Student: The target is a bacterial VOC domain-containing protein: MKFASVRVVTQDIEGLVEFYQRLSGLGAARPAEGFAEIQFEGATLAISSEHLIKLFNVGAASAAANQSAILEFEVEDVDAVFERMNASGADIVMPTTLMPWGNRSLLLRDPDGNLVNIFSRPKR

The starting minibinder is: SREEREIRRLAGEILAFLQSRLRAPGVSPRSKKLARQAQSYLRYLLRKGQASPTMLRGVRKRSIAEFGQ

A model of the two together, with the target as the first chain:
Amino acid sequence: MKFASVRVVTQDIEGLVEFYQRLSGLGAARPAEGFAEIQFEGATLAISSEHLIKLFNVGAASAAANQSAILEFEVEDVDAVFERMNASGADIVMPTTLMPWGNRSLLLRDPDGNLVNIFSRPKR
Amino acid sequence: SREEREIRRLAGEILAFLQSRLRAPGVSPRSKKLARQAQSYLRYLLRKGQASPTMLRGVRKRSIAEFGQ
Repeated sequence: MKFASVRVVTQDIEGLVEFYQRLSGLGAARPAEGFAEIQFEGATLAISSEHLIKLFNVGAASAAANQSAILEFEVEDVDAVFERMNASGADIVMPTTLMPWGNRSLLLRDPDGNLVNIFSRPKR
Repeated sequence: SREEREIRRLAGEILAFLQSRLRAPGVSPRSKKLARQAQSYLRYLLRKGQASPTMLRGVRKRSIAEFGQ
């Protein structure tokens, strides 16, 4: 079994794609209208318009309804991500913080209110 | 195979129906955008081999409900 992707459902695919492209510096593929993918190391973030779910997978998901899952991304330089995202006016929940266990962590909300944790582990 | 032919038949019906809605008088710009999006995603699923007759019968029913009169 492989953990291949997480799919986020949205009413504003362009806004969500722009957020994750800015966050990551990666380009999104657009295999279909209303469907985008960003390929990360080890997994894909998929972004789908809510209309496609209503038509192809009725009742399975709703946009902007996630209050439990946190999207987590390990990066080399959390401060660089903070500066970039803060300059663009992103919703900063917790600015870059040195956690008691040694990680540096930044907590954001994306345009749909999903929690996003950007972190780095301590260097040896 | 028989399943592959059924998939092509159902998909062709859905695509043709959506195309007729795109040409119909009085269809809002939003409805046209949604119909194009549905066509695009259906074609994507077909390219990936991720369509089934059961799924397409549901999509046909829901497309008629959303884009019909």

Tutor: Every structure and change in binding we discuss is computed rather than measured.

Student: Describe the change in predicted affinity resulting from Q37K+S40D+R62K.

Tutor: Predicted affinity falls sharply, and the variant has no reliable placement. In the parent, the binder's Gln37 hydrogen-bonds to target Ser49 and His51, Ser40 to the backbone of target Glu33, and Arg62 to that of target Leu55. Aspartate might repel Glu33, but any of the three could be responsible. The starting design stays the parent.

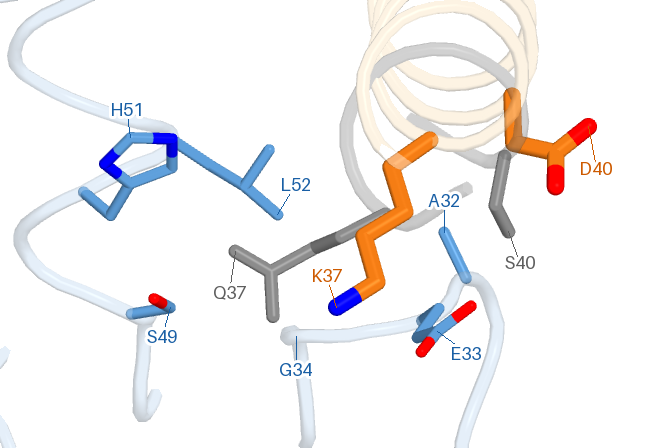
Q37K and S40D near target Glu33, Ser49 and His51, with old side chains gray, new ones orange and target residues blue, as in all close-ups. These views use one predicted model apiece and draw its polar contacts as dashes; only those that persist from model to model count as bonds in the text.

Student: Before I order L34E+A35I+Q37A, does it hurt binding?

Tutor: No, it's predicted to be essentially neutral. Glu34 rests against target His51 as leucine did, and position 35 makes no lasting contact. Ala37 keeps only a contact with target Glu33, and the binder's Glu66 loses its bond to His51. Those bonds may be dispensable, or their loss offset. The parent stands.

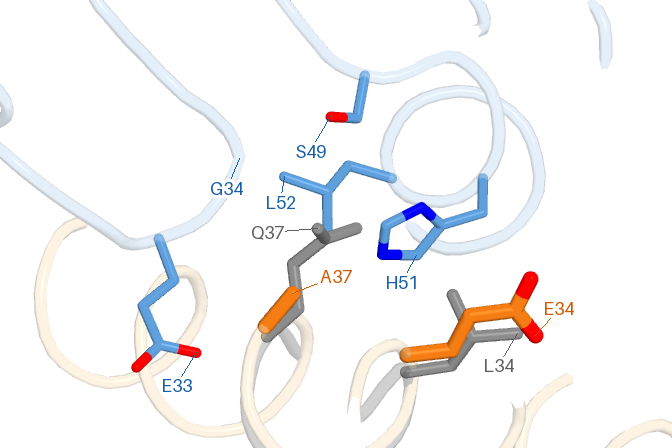
Q37A and L34E beside target Glu33, Ser49 and His51.

Student: Would Y44L+R47L+E66Y be considered affinity-maturing?

Tutor: No, it erodes predicted affinity, so we drop it. Leu44 still meets target Pro31, Ala32 and Phe35. However, Leu47 cannot reproduce arginine's hydrogen bond to the Pro31 backbone, and Tyr66 merely leans on target His51 where glutamate bonded. Losing those polar links is a plausible cost.

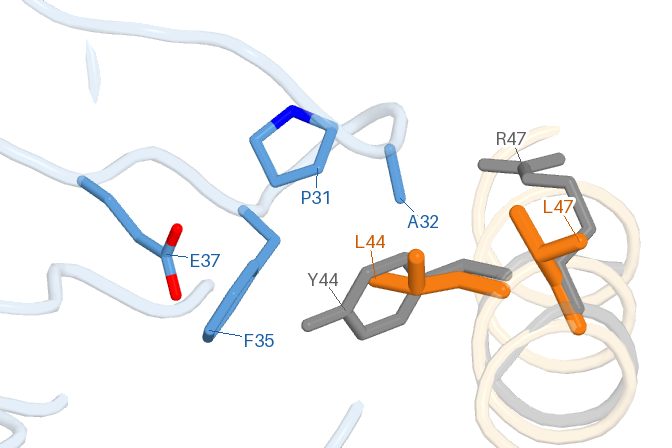
Y44L and R47L near target Pro31, Ala32 and Phe35.

Student: How is the favourability of binding affected by Q37I+R62Y+S63W?

Tutor: It goes down in the prediction. Ile37 gives up the bonds to target Ser49 and His51, and Tyr62 loses the one to target Leu55. Trp63 takes over that backbone bond and reaches target Phe56, but the binder's Leu42 leaves Phe56. The added bulk apparently doesn't compensate, and we keep the parent.

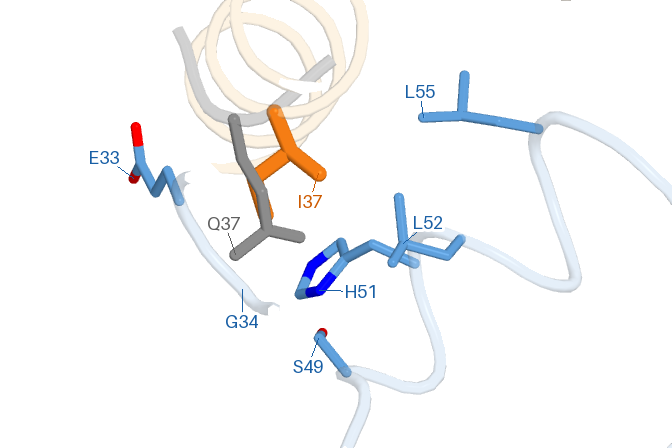
Q37I among target Glu33, Ser49, His51 and Leu52.

Student: If we make Q37S+S40Y+Y44L, do we lose affinity?

Tutor: Yes, predicted affinity plunges, with no trustworthy complex, so it is discarded. Little Ser40 sat against target Glu33, and tyrosine may not fit there, though positions 37 and 44 also change.

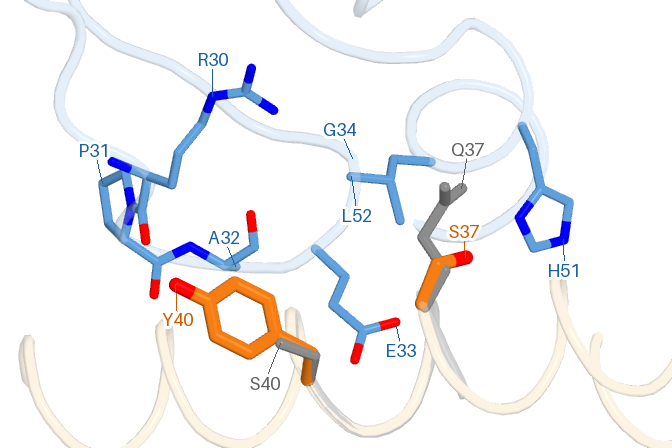
Q37S and S40Y, overlaid on the parent's pose, near target Ala32, Glu33 and His51.

Student: What happens to predicted affinity with R23N+L34E+F67Y?

Tutor: It rises greatly, and this becomes the parent. Glu34 stays against target His51 and adds a bond through its own backbone. The binder's Glu66 trades its His51 bond for a salt bridge with target Lys54. Tyr67 just grazes target His51 and Leu55, while position 23 stays off the interface. The charge pairing may help, but no mutation earns sole credit, and L34E appeared earlier in a neutral variant.

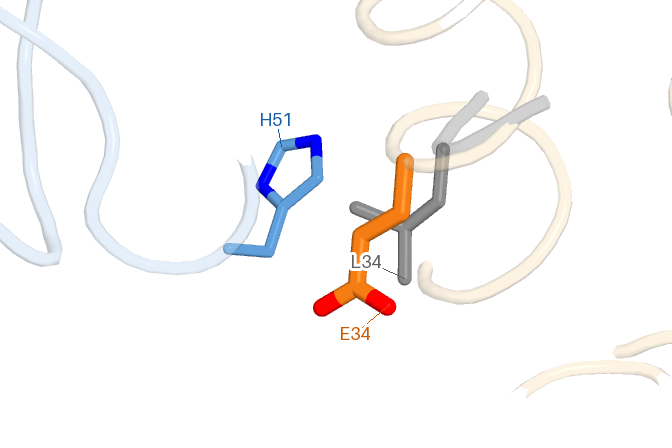
L34E next to target His51.

Student: Before I order K32R+Q37S+L45M, does it hurt binding?

Tutor: No, it's predicted to help, and we carry all three forward as the new parent. Gln37 was bonding to target Ser49, whereas the shorter Ser37 bonds to both target His51 and the Glu33 backbone. A small hydroxyl seems to suit that gap. Met45 covers target Phe56 as leucine did, and Arg32 has no persistent contact. Their separate contributions are unknown.

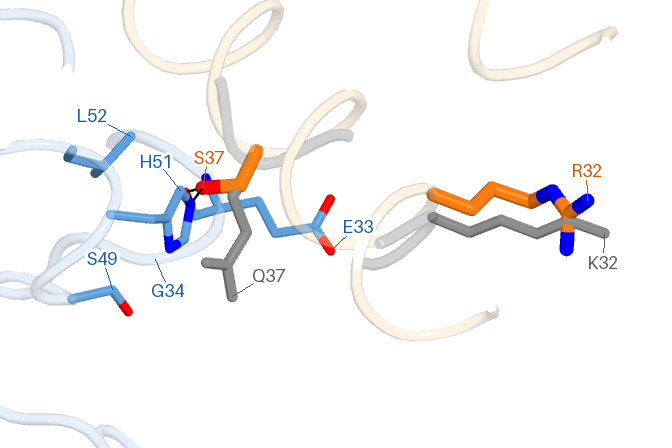
Q37S and K32R, with target Glu33, Ser49 and His51.

Student: Would E34K+A38V+R62E mature affinity?

Tutor: No, it badly erodes predicted affinity, and the parent stays. Val38 presses on target Leu55 and Phe56, which alanine only brushed, and Ser37 loses both hydrogen bonds, perhaps through crowding. Lys34 still touches target His51. Glu62 cannot donate arginine's bonds to the backbone of target Lys54 and Leu55, whose carbonyls would be expected to prefer a positive neighbour.

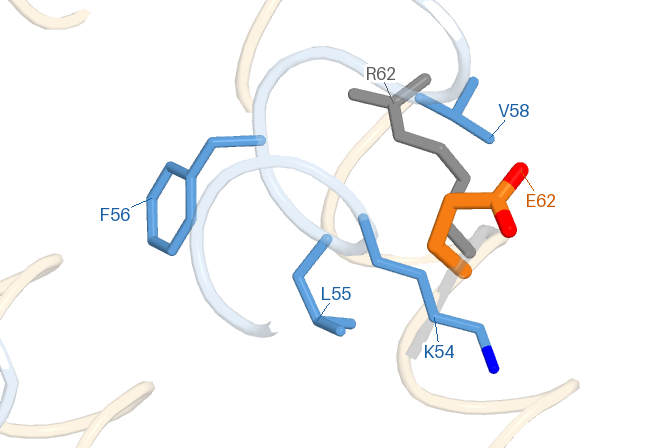
R62E beside target Lys54, Leu55 and Val58.

Student: How does E4Q+G12R+Q19E affect the favourability of binding?

Tutor: It is about unchanged in the prediction. All three sit on the binder's first helix without lasting target contact before or after, which probably explains the tolerance. They aren't carried forward.

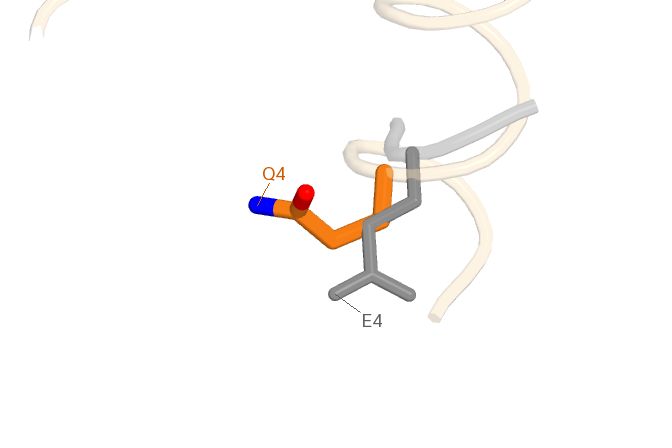
E4Q, with no target residue close enough to draw.

Student: If we make R36N+Y44M+R62D, do we lose affinity?

Tutor: Yes, predicted affinity falls steeply, so we keep the parent. Position 36 only skims target Glu33 either way, and Met44 retains target Pro31 and Phe35 while adding Ala32. Short, acidic Asp62 loses both backbone bonds and hardly reaches target Val58. That looks the likeliest cost, even though the binder's Ser63 picks up a bond to target Leu55.

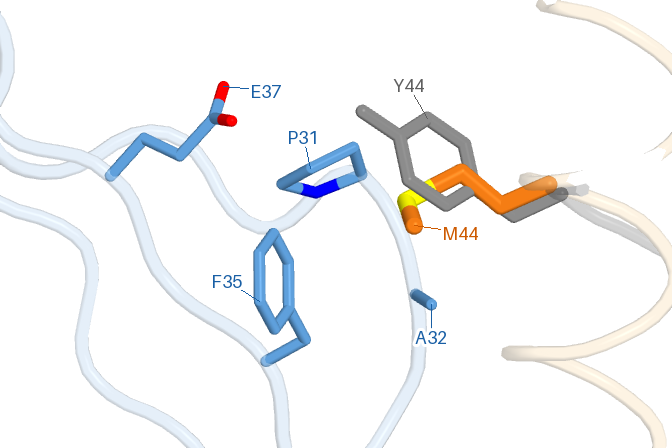
Y44M against target Pro31, Ala32 and Phe35.

Student: Describe the predicted effect of A38R+Y44I+R47F.

Tutor: Affinity is predicted to fall drastically, without a credible docking, and the variant is dropped. Ala38 lies close to target Leu52, Leu55 and Phe56, an awkward place for a long, charged arginine. Tyr44's ring also goes, and Phe47 cannot replace arginine's bond to target Pro31.

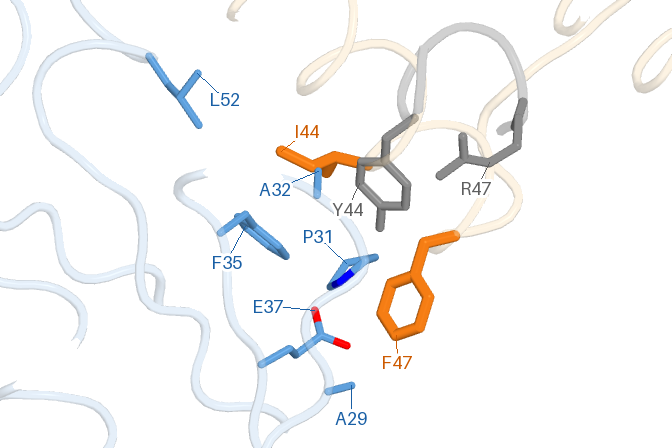
Y44I and R47F near target Pro31, Ala32 and Phe35.

Student: Before I order S37W+Y41M+Y44F, does it hurt binding?

Tutor: Yes, modelled binding suffers badly, so the parent stays. Trp37 reaches target Ile13, Gly34 and Ser49 and bonds to Glu33, but abandons His51. Met41 keeps target Phe35, Leu52 and Phe56 while losing Ala32, which Phe44 now touches. Tyrosine's broad ring may fill that hydrophobic patch better than methionine, or tryptophan may be too large.

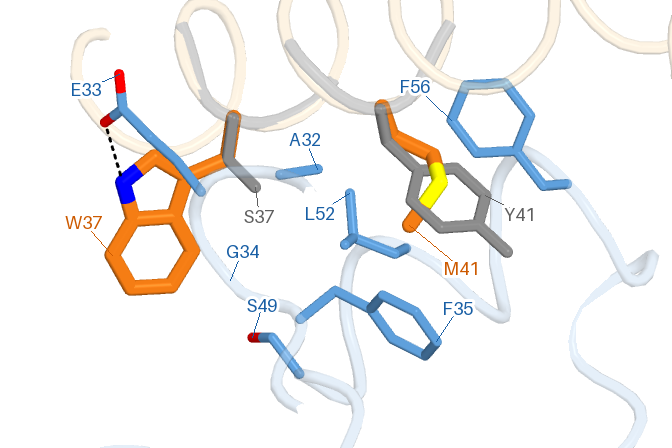
S37W and Y41M among target Glu33, Phe35, Leu52 and Phe56.

Student: Is E34R+A38V+L42M affinity-maturing?

Tutor: No, predicted affinity erodes severely, and we discard it. Arg34 and Met42 keep their predecessors' partners, target His51 and Phe56 respectively. Val38 again presses on Leu55 and Phe56, while the binder's Ser37 loses its Glu33 bond and Met45 leaves Phe56. Both Val38 variants also put a positive charge at 34, so crowding and charge can't be separated.

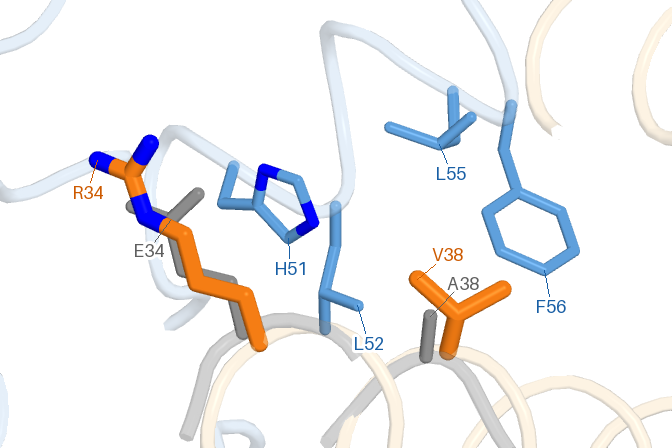
A38V and E34R by target His51, Leu55 and Phe56.

Student: How is the favourability of binding affected by S40R+R47D+R62K?

Tutor: It goes far down in the prediction, leaving no dependable pose, and the parent remains. All three original residues bond to target backbone: Ser40 at Glu33, Arg47 at Pro31, and Arg62 at Lys54 and Leu55. Lysine keeps the charge but may not bridge two carbonyls as arginine can.

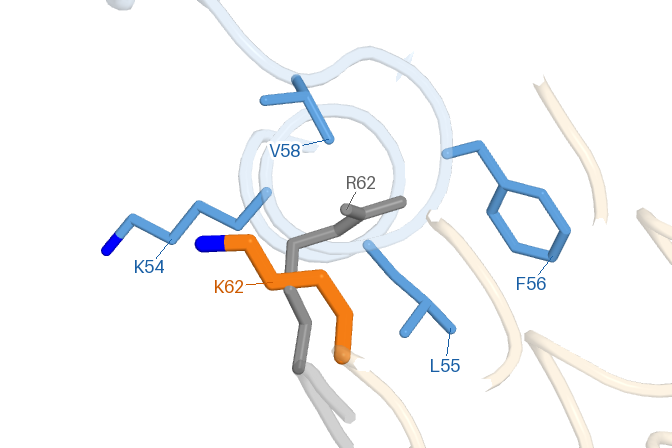
R62K near target Lys54, Leu55 and Val58.

Student: If we make S37H+Y41N+L42F, do we lose affinity?

Tutor: Yes, predicted affinity collapses and the placement is uncertain, so we drop it. Small, polar asparagine probably cannot cover target Phe35, Leu52 and Phe56 as Tyr41 does. Larger rings at 37 and 42 could also crowd target His51 and Phe56.

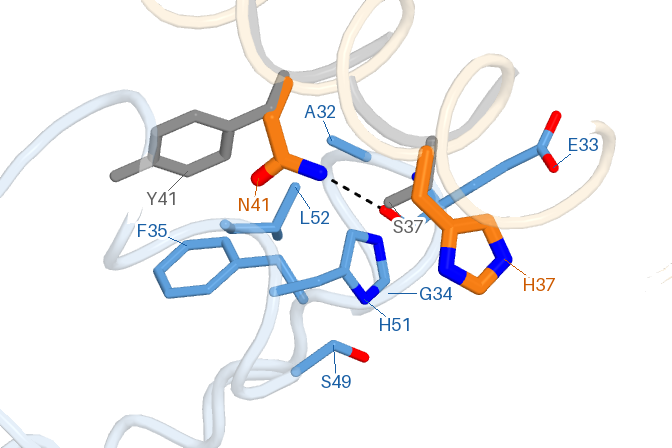
Y41N and S37H near target Glu33, Phe35, His51 and Leu52.

Student: Describe the change in predicted affinity from Y44M+M45W+Y67S.

Tutor: It falls heavily, with no convincing complex, and the parent stands. Met44 docked in an earlier variant, which makes the others more suspect. Tryptophan may be too bulky where Met45 meets target Phe56, and serine probably can't maintain the contact Tyr67 now makes with target Leu55.

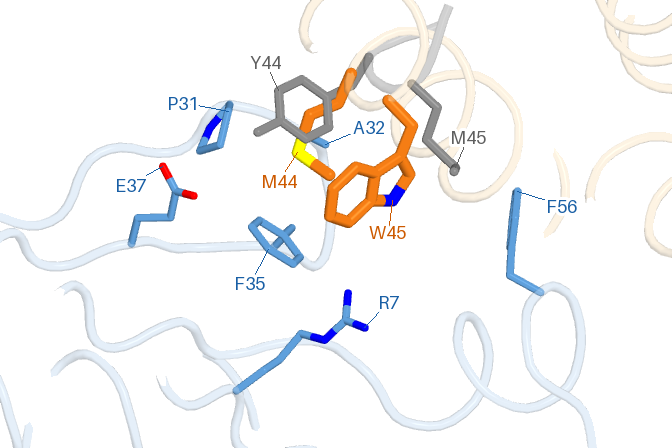
Y44M and M45W near target Pro31, Phe35 and Phe56.

Student: Before I order R32K+E34L+S37Q, does it hurt binding?

Tutor: Yes, predicted binding suffers greatly, so we keep the parent. All three restore starting residues. Lys32 makes no stable contact, and Leu34 still meets target His51, even adding a backbone bond. Gln37 returns to target Ser49, forfeiting serine's two bonds, and Tyr67 leaves target Leu55. This supports Glu34, Ser37 or both.

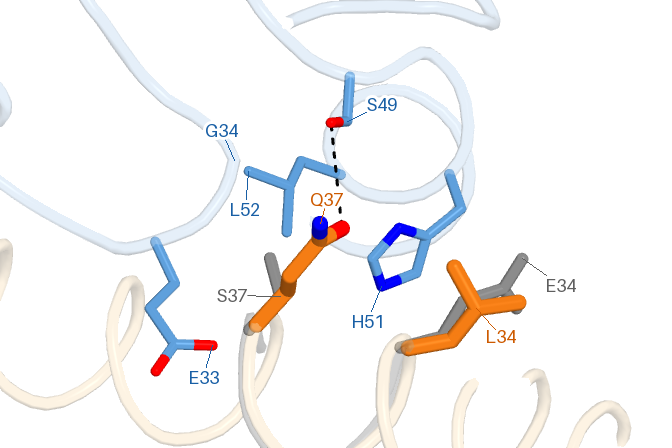
S37Q and E34L beside target Glu33, Ser49 and His51.

Student: Would E34N+S37N+E66W count as affinity-maturing?

Tutor: No, it erodes predicted affinity sharply and isn't kept. Asn34 stays on target His51, but Asn37 makes neither of serine's bonds. Trp66 spreads over target His51, Lys54 and Leu55 at the cost of the salt bridge, and Arg62 loses its Lys54 bond. Wider contact apparently doesn't replace those polar pairings.

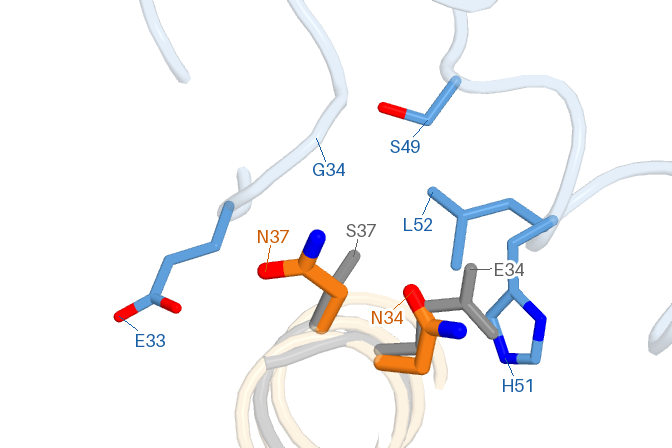
S37N and E34N near target Glu33 and His51.

Student: Which design is best overall?

Tutor: The one combining R23N+L34E+F67Y with K32R+Q37S+L45M. It has a confidently modelled interface and is predicted to bind far better than the start: SREEREIRRLAGEILAFLQSRLNAPGVSPRSRKEARSAQSYLRYMLRKGQASPTMLRGVRKRSIAEYGQ

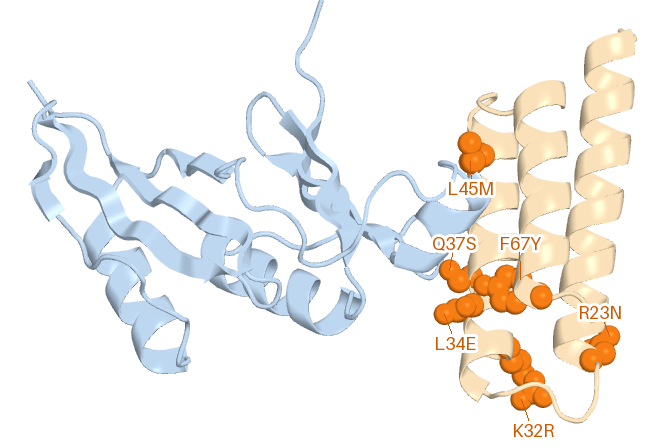
The final complex, with the target pale blue, the binder pale orange and side chains that differ from the start as orange spheres.

Student: What does this target want from a binder?

Tutor: The predictions favor a hydrophobic centre ringed by polar bonds. On the binder's second helix, aromatic Tyr41 and Tyr44 cover the patch formed by target Pro31, Ala32, Phe35, Leu52 and Phe56. Medium-sized Leu42 and Met45, with Val59 from the third helix, surround Phe56, and Tyr67 touches target Leu55.

Around that centre, they favor small hydroxyls at 37 and 40 for the target's Glu33 backbone, and arginines at 47 and 62 for the backbone of target Pro31, Lys54 and Leu55. Glutamates suit 34, beside target His51, and 66, opposite Lys54.

They disfavor bulk at 37, 38 and 40, positive charge at 34, acids at 62, and giving up Tyr41. Since mutations always came in groups, these preferences are inferences.